Mutating an antibody Fv against an S4 domain-containing protein

The target was the RNA-binding S4 domain-containing protein of a Rhodobiaceae bacterium, possibly just one domain of it.

Target sequence: MLTTTDALAETISAQRVDLWLWHARFAPTRTRASAFVREGRVRINKVKAKRASALVRIGDVITFASPRDVRVIRVEAISDRRLGAPAAAELYTEVGESIPQHN

Starting heavy (HC) and light (LC) variable domains, each numbered sequentially: VH: QVQLVQSGAEVKKPGSSVKVSCKASGYTDDFDLINWVRQAPGQGLEWMGRVLALFGLTDYAEKFKKRVTITADKSTSTAYMELSSLRSEDTAVYYCARGDIVDGSSEYWGQGTLVTVSS VL: EIVLTQSPDFQSVTPKEKVTITCSANSAVSNIYWYQQKPDQSPKLWVHGTSNLASGVPSRFSGSGSGTDFTLTINSLEAEDAATYYCHHRFSSPPTFGGGTKVEIK

Co-folded model of the target and the binder:
Amino acid sequence: MLTTTDALAETISAQRVDLWLWHARFAPTRTRASAFVREGRVRINKVKAKRASALVRIGDVITFASPRDVRVIRVEAISDRRLGAPAAAELYTEVGESIPQHN
Amino acid sequence: QVQLVQSGAEVKKPGSSVKVSCKASGYTDDFDLINWVRQAPGQGLEWMGRVLALFGLTDYAEKFKKRVTITADKSTSTAYMELSSLRSEDTAVYYCARGDIVDGSSEYWGQGTLVTVSS
Amino acid sequence: EIVLTQSPDFQSVTPKEKVTITCSANSAVSNIYWYQQKPDQSPKLWVHGTSNLASGVPSRFSGSGSGTDFTLTINSLEAEDAATYYCHHRFSSPPTFGGGTKVEIK
């Protein structure tokens, strides 16, 4: 059952950006992830995401600006659920310029 | 196309402050990073800090952290760099550069602002 | 902080000859950027992402390398290429520049 679920996650070709951000732990809730997208704080492949339902695929580059930092990441995998921190970090790689959290 | 125009040259006394402006004309992106880089006479390029236009998130070089303030005003498409407690070694040309945060494939530089610090 | 060391500091080169500029990092970086600067001018982005020429850069320029060792090459020097070249990284904070390489026409 878990194996079947994990295999299905590996076959997912696209996922809503709000779900992906929540699953990868860029936001504490899906509602917060959706709000960040609607506030114009998320870009996919350099294009501002206008709707929280905008799709991301493996290989896409997401720019995510939060109140504390800005991250530029490439999608490496899509999960069907919110992961714990170590596993969530495997969903992406850091690319581009990022402003690290200093405080 | 974007053009960056910086404020004019300034002559300052030691201990004072300078504030250099960098105004963009043309289309700008609020995900752009605005970097400040200086160049002392006959020397290389030295990174000072940057600001994300979207909401003013900053990152400063440790050397300047206590003396530099970098801001952006989205309503006027203008970034500012203020350097306080000036010393003679702060004599340099100060540049702003505005570029894409993802890969830097599109990047624009201001013309530079000479700041001379002398007693 | 990542230190970028350029070599040589200075080259005087006969027109049409090959120019090679090296940039060595004290720890690995994912990418290097190259800038061209002429006297009394702002720096210009010349190469981004290690090997991608910026818009308008002639094809006689090329960038290469990985890890800690990177090069900028001019395969046949033209008079207009006389300038100072800087390597730059921004993979981690702080971004830094190499010390520069001045290229002159002999």

All structures and effects described here came from computational prediction and may not reflect real binding.

With the mutation HC S106L, in CDR-H3, binding to the target was predicted to be much poorer. Neither serine nor leucine touched the target steadily. Nearby, however, HC S105 lost its hydrogen bond to target K46, and other contacts with target E97 and I99 shifted. The bulkier side chain may have disturbed the loop indirectly.

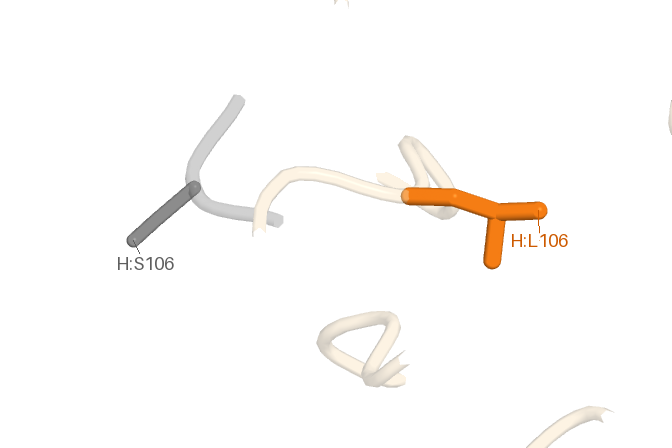
HC S106L, with the old binder laid onto the new pose and the old side chain gray and the new one orange; target residues, blue in close-ups, are too distant to appear. In every panel, a dashed line is a polar contact in that particular model; the description keeps to bonds found in a majority of the models.

When the starting design underwent HC L33Y, I101Y and V102K, its complex was expected to form far less readily. The mutant had no reliable placement on the target. Originally, HC L33 in CDR-H1 lay against target E97 and I99, while HC I101 and V102 in CDR-H3 together covered target K46, V61, V70, V72 and E97. Two large rings and a charge may have suited these surfaces poorly, though their effects could not be separated.

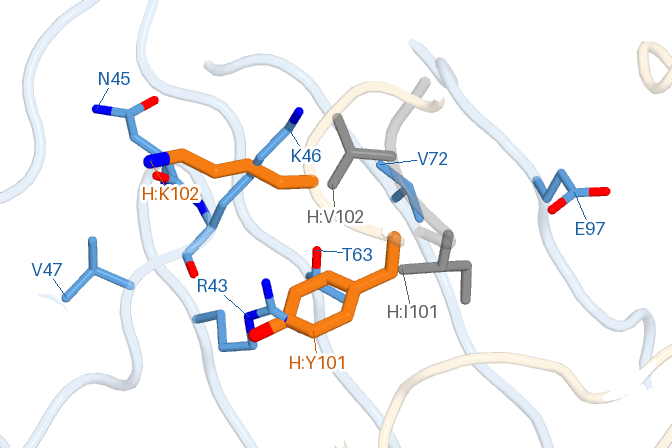
HC V102K and I101Y, laid onto the earlier pose near target K46, T63, V72 and E97.

The HC L54H and V102I mutant was predicted to be less able to bind. HC L54, in CDR-H2, had only grazed target G40, R41 and A65, and histidine made no lasting contact. Isoleucine at HC 102 kept target K46 and V72 but lost V61. CDR-H2 gained contacts with target Q101 and H102, while HC F55 left target S66 and P67.

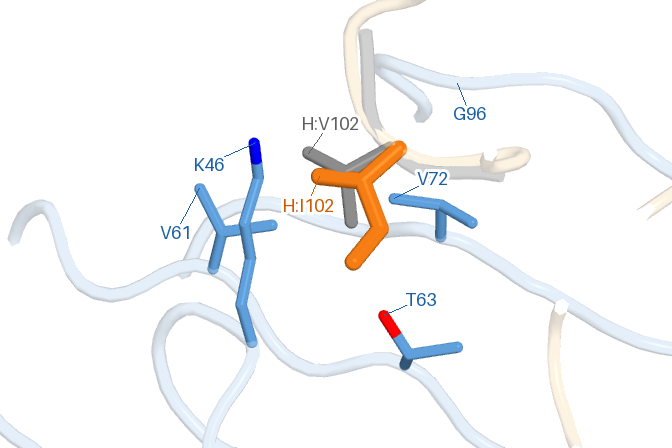
HC V102I beside target K46, V61, T63 and V72.

Following HC F31H and S106F, the modelled antibody bound much more weakly, and its position became uncertain. HC F31, in CDR-H1, had spread across target R41, V42, R43, T63 and A65. A smaller, more polar ring might cover that patch less well, but the mutant also put bulk at HC 106 again, so either mutation could have been responsible.

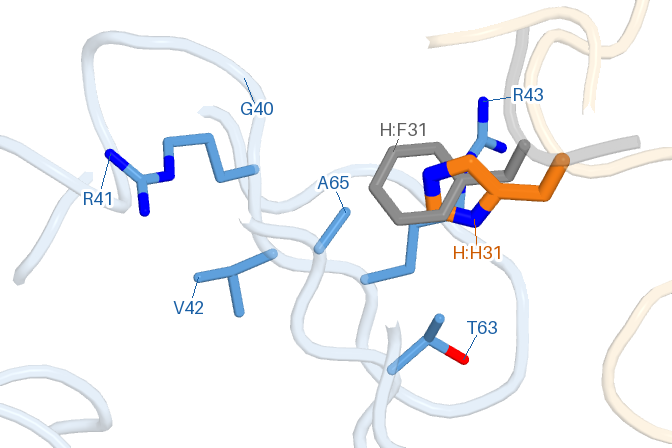
HC F31H among target R41, V42, R43, T63 and A65.

With HC V102I alone, predicted binding came out far weaker than for the working design, still the starting sequence. Valine had touched target K46, V61 and V72, whereas isoleucine retained only K46. HC D100 and S105 also each lost a contact with that lysine. One extra methylene apparently altered how the loop sat, so a conservative mutation need not be harmless.

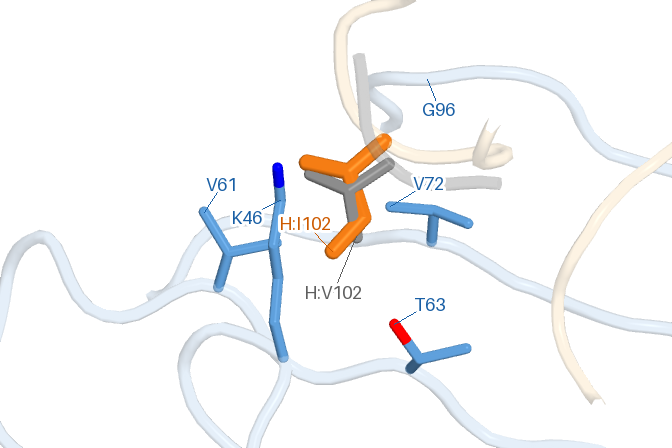
HC V102I with target K46, V61, V72 and G96.

The combination of HC I101V, D103E and S105Y seemed, in the model, to hurt binding. Valine at HC 101 kept target V70, V72 and a backbone hydrogen bond to E97, but packed less against E97. The longer glutamate lost the salt bridge from HC 103 to target K46, and tyrosine rested on K46 where serine had hydrogen-bonded. HC D100 also switched its salt bridge from K46 to target R43. Stripping the lysine of its polar partners plausibly explained the decline.

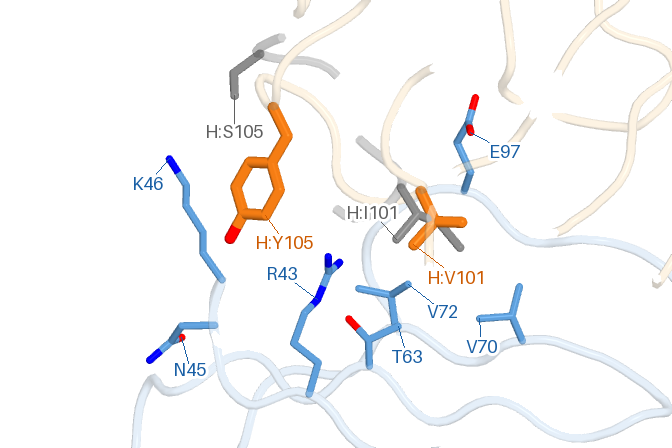
HC I101V and S105Y near target R43, K46, V70, V72 and E97.

Once HC F55D, HC I101L and LC R90Y were made, binding was expected to be much poorer. No dependable complex emerged. HC F55 had covered target R41 and A65 to P67, HC I101 had rested on target V70, V72 and E97, and LC R90, in CDR-L3, had formed a salt bridge with E97. Adding a charge, changing the branching and removing an ion pair were all possible causes.

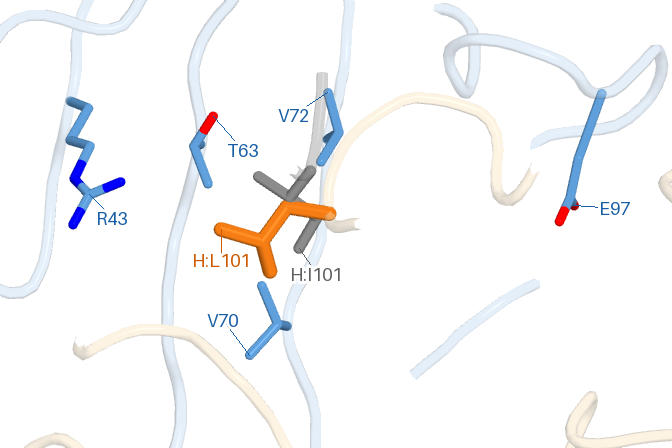
HC I101L beside target T63, V70, V72 and E97.

After HC L52K and L57F in CDR-H2, the complex was predicted to form far less readily. Its geometry was left in doubt. HC L52 had contacted target V70, and HC L57 had touched target R68, D69 and I99. A lysine facing a valine may have been costly, although the larger ring could also have contributed.

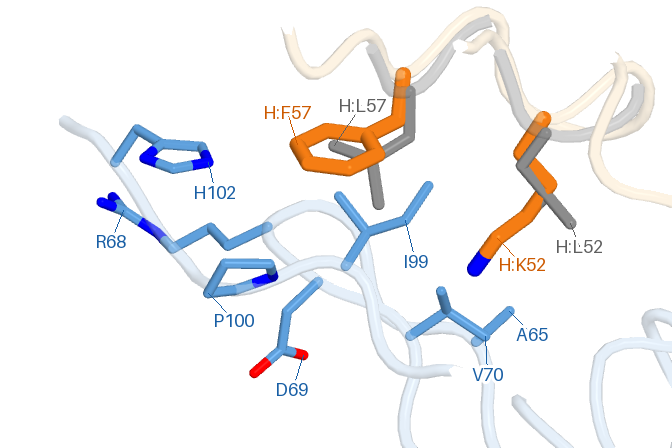
HC L57F and L52K, laid onto the earlier pose near target R68, D69, V70 and I99.

The HC G99R mutant was predicted to be better able to bind. Glycine at this CDR-H3 position had made no steady contact, whereas arginine formed a salt bridge with target E97. LC R90 gave up its own bridge to E97, and HC V102 lost target V72. The long, positive side chain was presumably well placed to meet the carboxylate. This mutant became the working design.

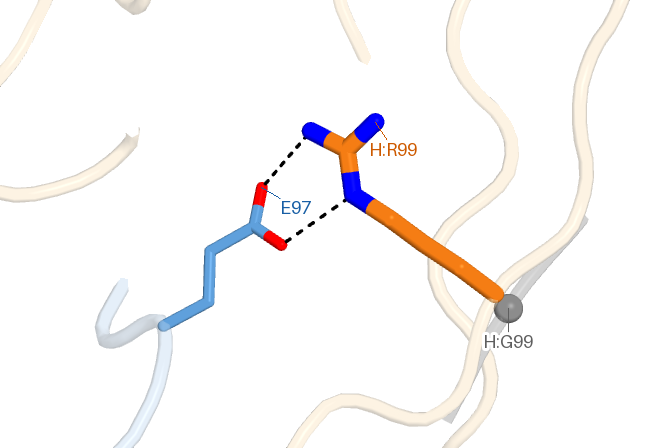
HC G99R and target E97.

Following HC F31Y, L33E and V102Q, the modelled antibody bound much more weakly than the working design. It found no convincing position. HC F31 had lain on target R41, R43, T63 and A65, HC L33 on target E97 and I99, and HC V102 on target K46. Every mutation added polarity, and the new glutamate might have repelled E97, but none was tested alone.

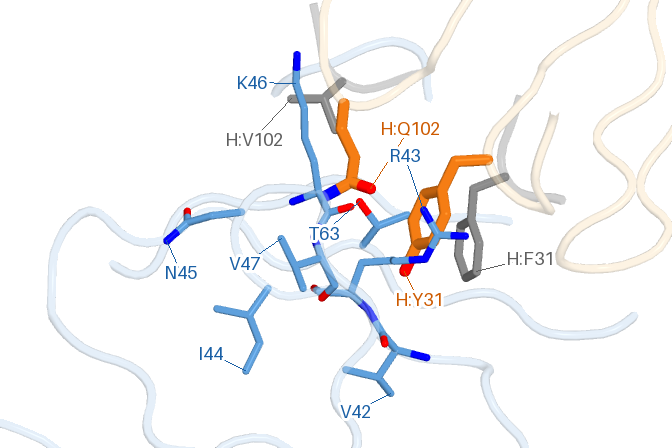
HC F31Y and V102Q, laid onto the earlier pose near target R43, K46 and T63.

With HC V102P, computed binding came out weaker than for the working design. Proline touched target K46 just as valine had, but HC D100 no longer packed against that lysine, and HC I101 traded packing on target E97 for T63. As with isoleucine, replacing this valine seemed to unsettle its neighbours.

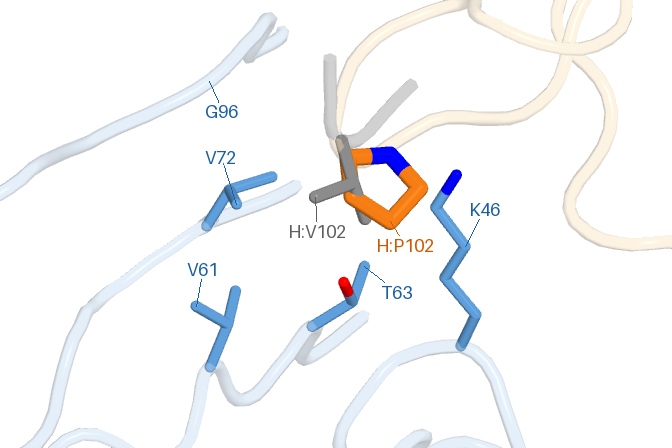
HC V102P beside target K46, V61, T63 and V72.

The mutation HC F55L seemed to matter little for predicted binding. Phenylalanine had covered target R41, A65, S66 and P67, while leucine touched only target D69. HC R50 gained a hydrogen bond to the backbone of target S98, which may have compensated. The ring appeared dispensable, but the working design kept it.

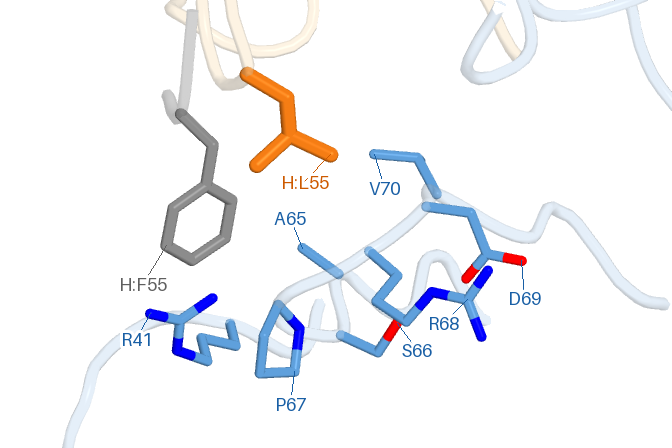
HC F55L with target R41, A65, S66, P67 and D69.

With HC D29S, HC A53P and LC S92E, binding was expected to be better. HC D29, in CDR-H1, had formed a salt bridge with target R43, yet none of the new residues touched the target steadily. Instead the antibody shifted: HC F31 left target R41 and A65 and reached K46, HC F55 gained target V70, and HC L57 gained target Q101. The contacts did not reveal which mutation helped. All three entered the working design.

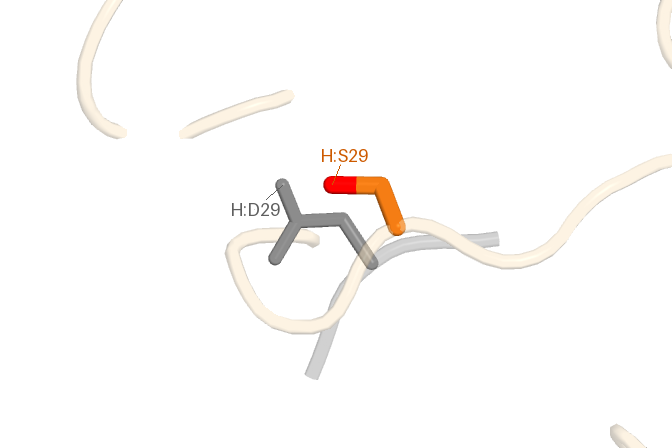
HC D29S, with the old binder laid onto the new pose and no target residue near enough to draw.

When the working design underwent HC L52E and R99K, its complex was expected to form far less readily. The mutant could not be placed with confidence. HC L52 had rested on target V70, and HC R99 had paired with target E97. Lysine kept the charge but is shorter than arginine, while glutamate, like lysine earlier, brought a charge to the nonpolar contact at HC 52. Either could have mattered.

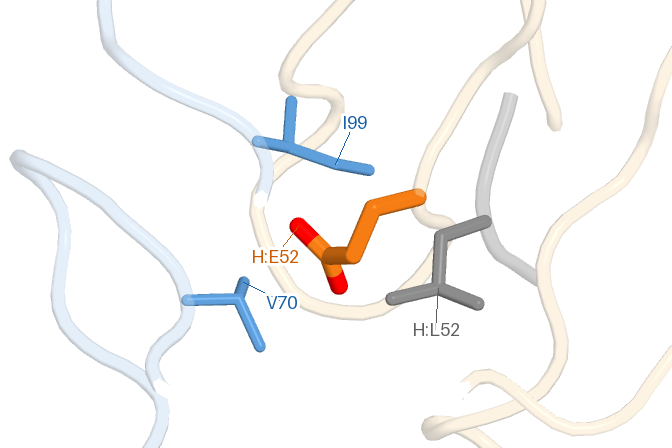
HC L52E facing target V70 and I99.

The HC L57T and LC S30R mutant was predicted to be better able to bind. Threonine kept leucine's contacts with target V70 and Q101, added target I99, and hydrogen-bonded to Q101. In CDR-L1, arginine reached target E94, where serine had made no steady contact. HC L52 moved from V70 to I99, and HC I101 also gained I99, though it and HC R50 lost polar links to target E97. A hydroxyl beside a glutamine and a positive group near a glutamate both made chemical sense, so credit could not be divided. Both were carried forward.

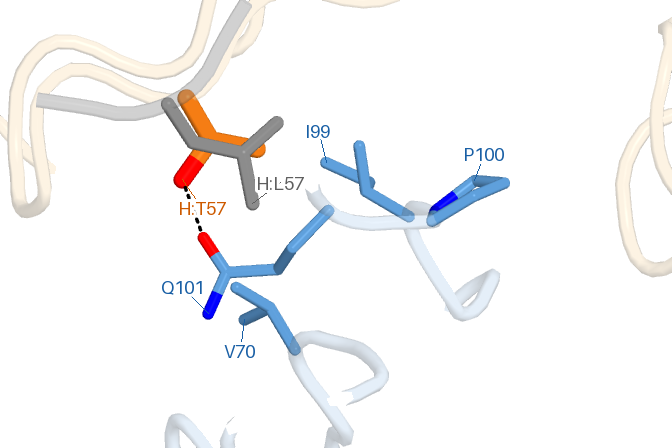
HC L57T among target V70, I99, P100 and Q101.

Following HC L52F, L54F and D59N, all in CDR-H2, the modelled antibody bound much more weakly. Phenylalanine at HC 52 touched target V70 instead of I99, HC 54 stayed on target R43, and asparagine only brushed target P100, against which aspartate had packed. HC T57 lost V70, HC F55 lost target R41, and LC F91 lost target E94. The larger rings may have displaced their neighbours.

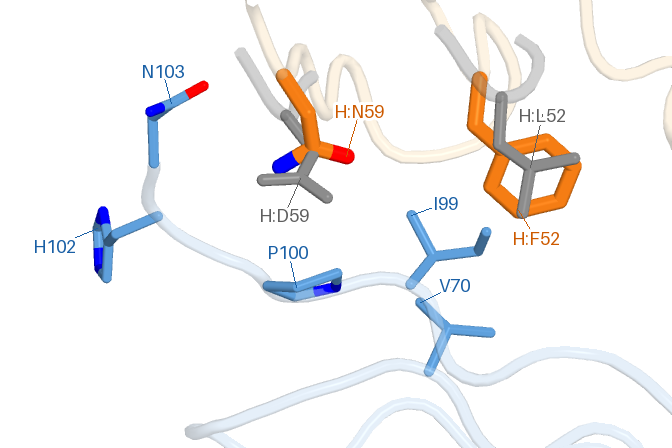
HC D59N and L52F near target V70, I99, P100 and H102.

The best design overall carried HC D29S, A53P, L57T and G99R with LC S30R and S92E. It was predicted to bind far better than the starting antibody, through a confidently modelled interface.

Final sequence: VH: QVQLVQSGAEVKKPGSSVKVSCKASGYTSDFDLINWVRQAPGQGLEWMGRVLPLFGTTDYAEKFKKRVTITADKSTSTAYMELSSLRSEDTAVYYCARRDIVDGSSEYWGQGTLVTVSS VL: EIVLTQSPDFQSVTPKEKVTITCSANSAVRNIYWYQQKPDQSPKLWVHGTSNLASGVPSRFSGSGSGTDFTLTINSLEAEDAATYYCHHRFESPPTFGGGTKVEIK

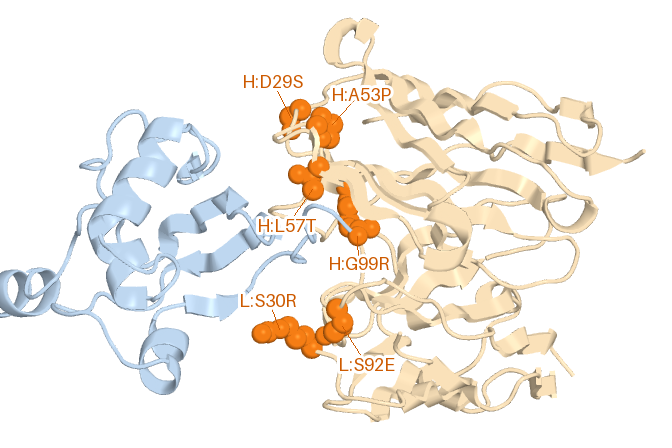
The final complex, with the target pale blue, the binder pale orange and the side chains that differ from the start as orange spheres.

For this target, the predictions favored positive side chains facing the acidic residues: HC R99 and LC R90 at target E97, and LC R30 near target E94, with LC F91 lying along that stretch. Target K46 was best served by an acidic partner, HC D100, with valine at HC 102. Aliphatic HC L33, L52 and I101 gathered around target I99, HC F31 covered target R43, K46 and T63, and small, polar HC T57 met target Q101. HC 55 accepted phenylalanine or leucine.

The predictions argued against isoleucine or proline at HC 102 and against leucine at HC 106, despite its lack of direct contact. Less certainly, since these mutations came in combinations, they disfavored charge or an aromatic ring at HC 33 and 52, more polar rings at HC 31, and removing the polar partners of target K46.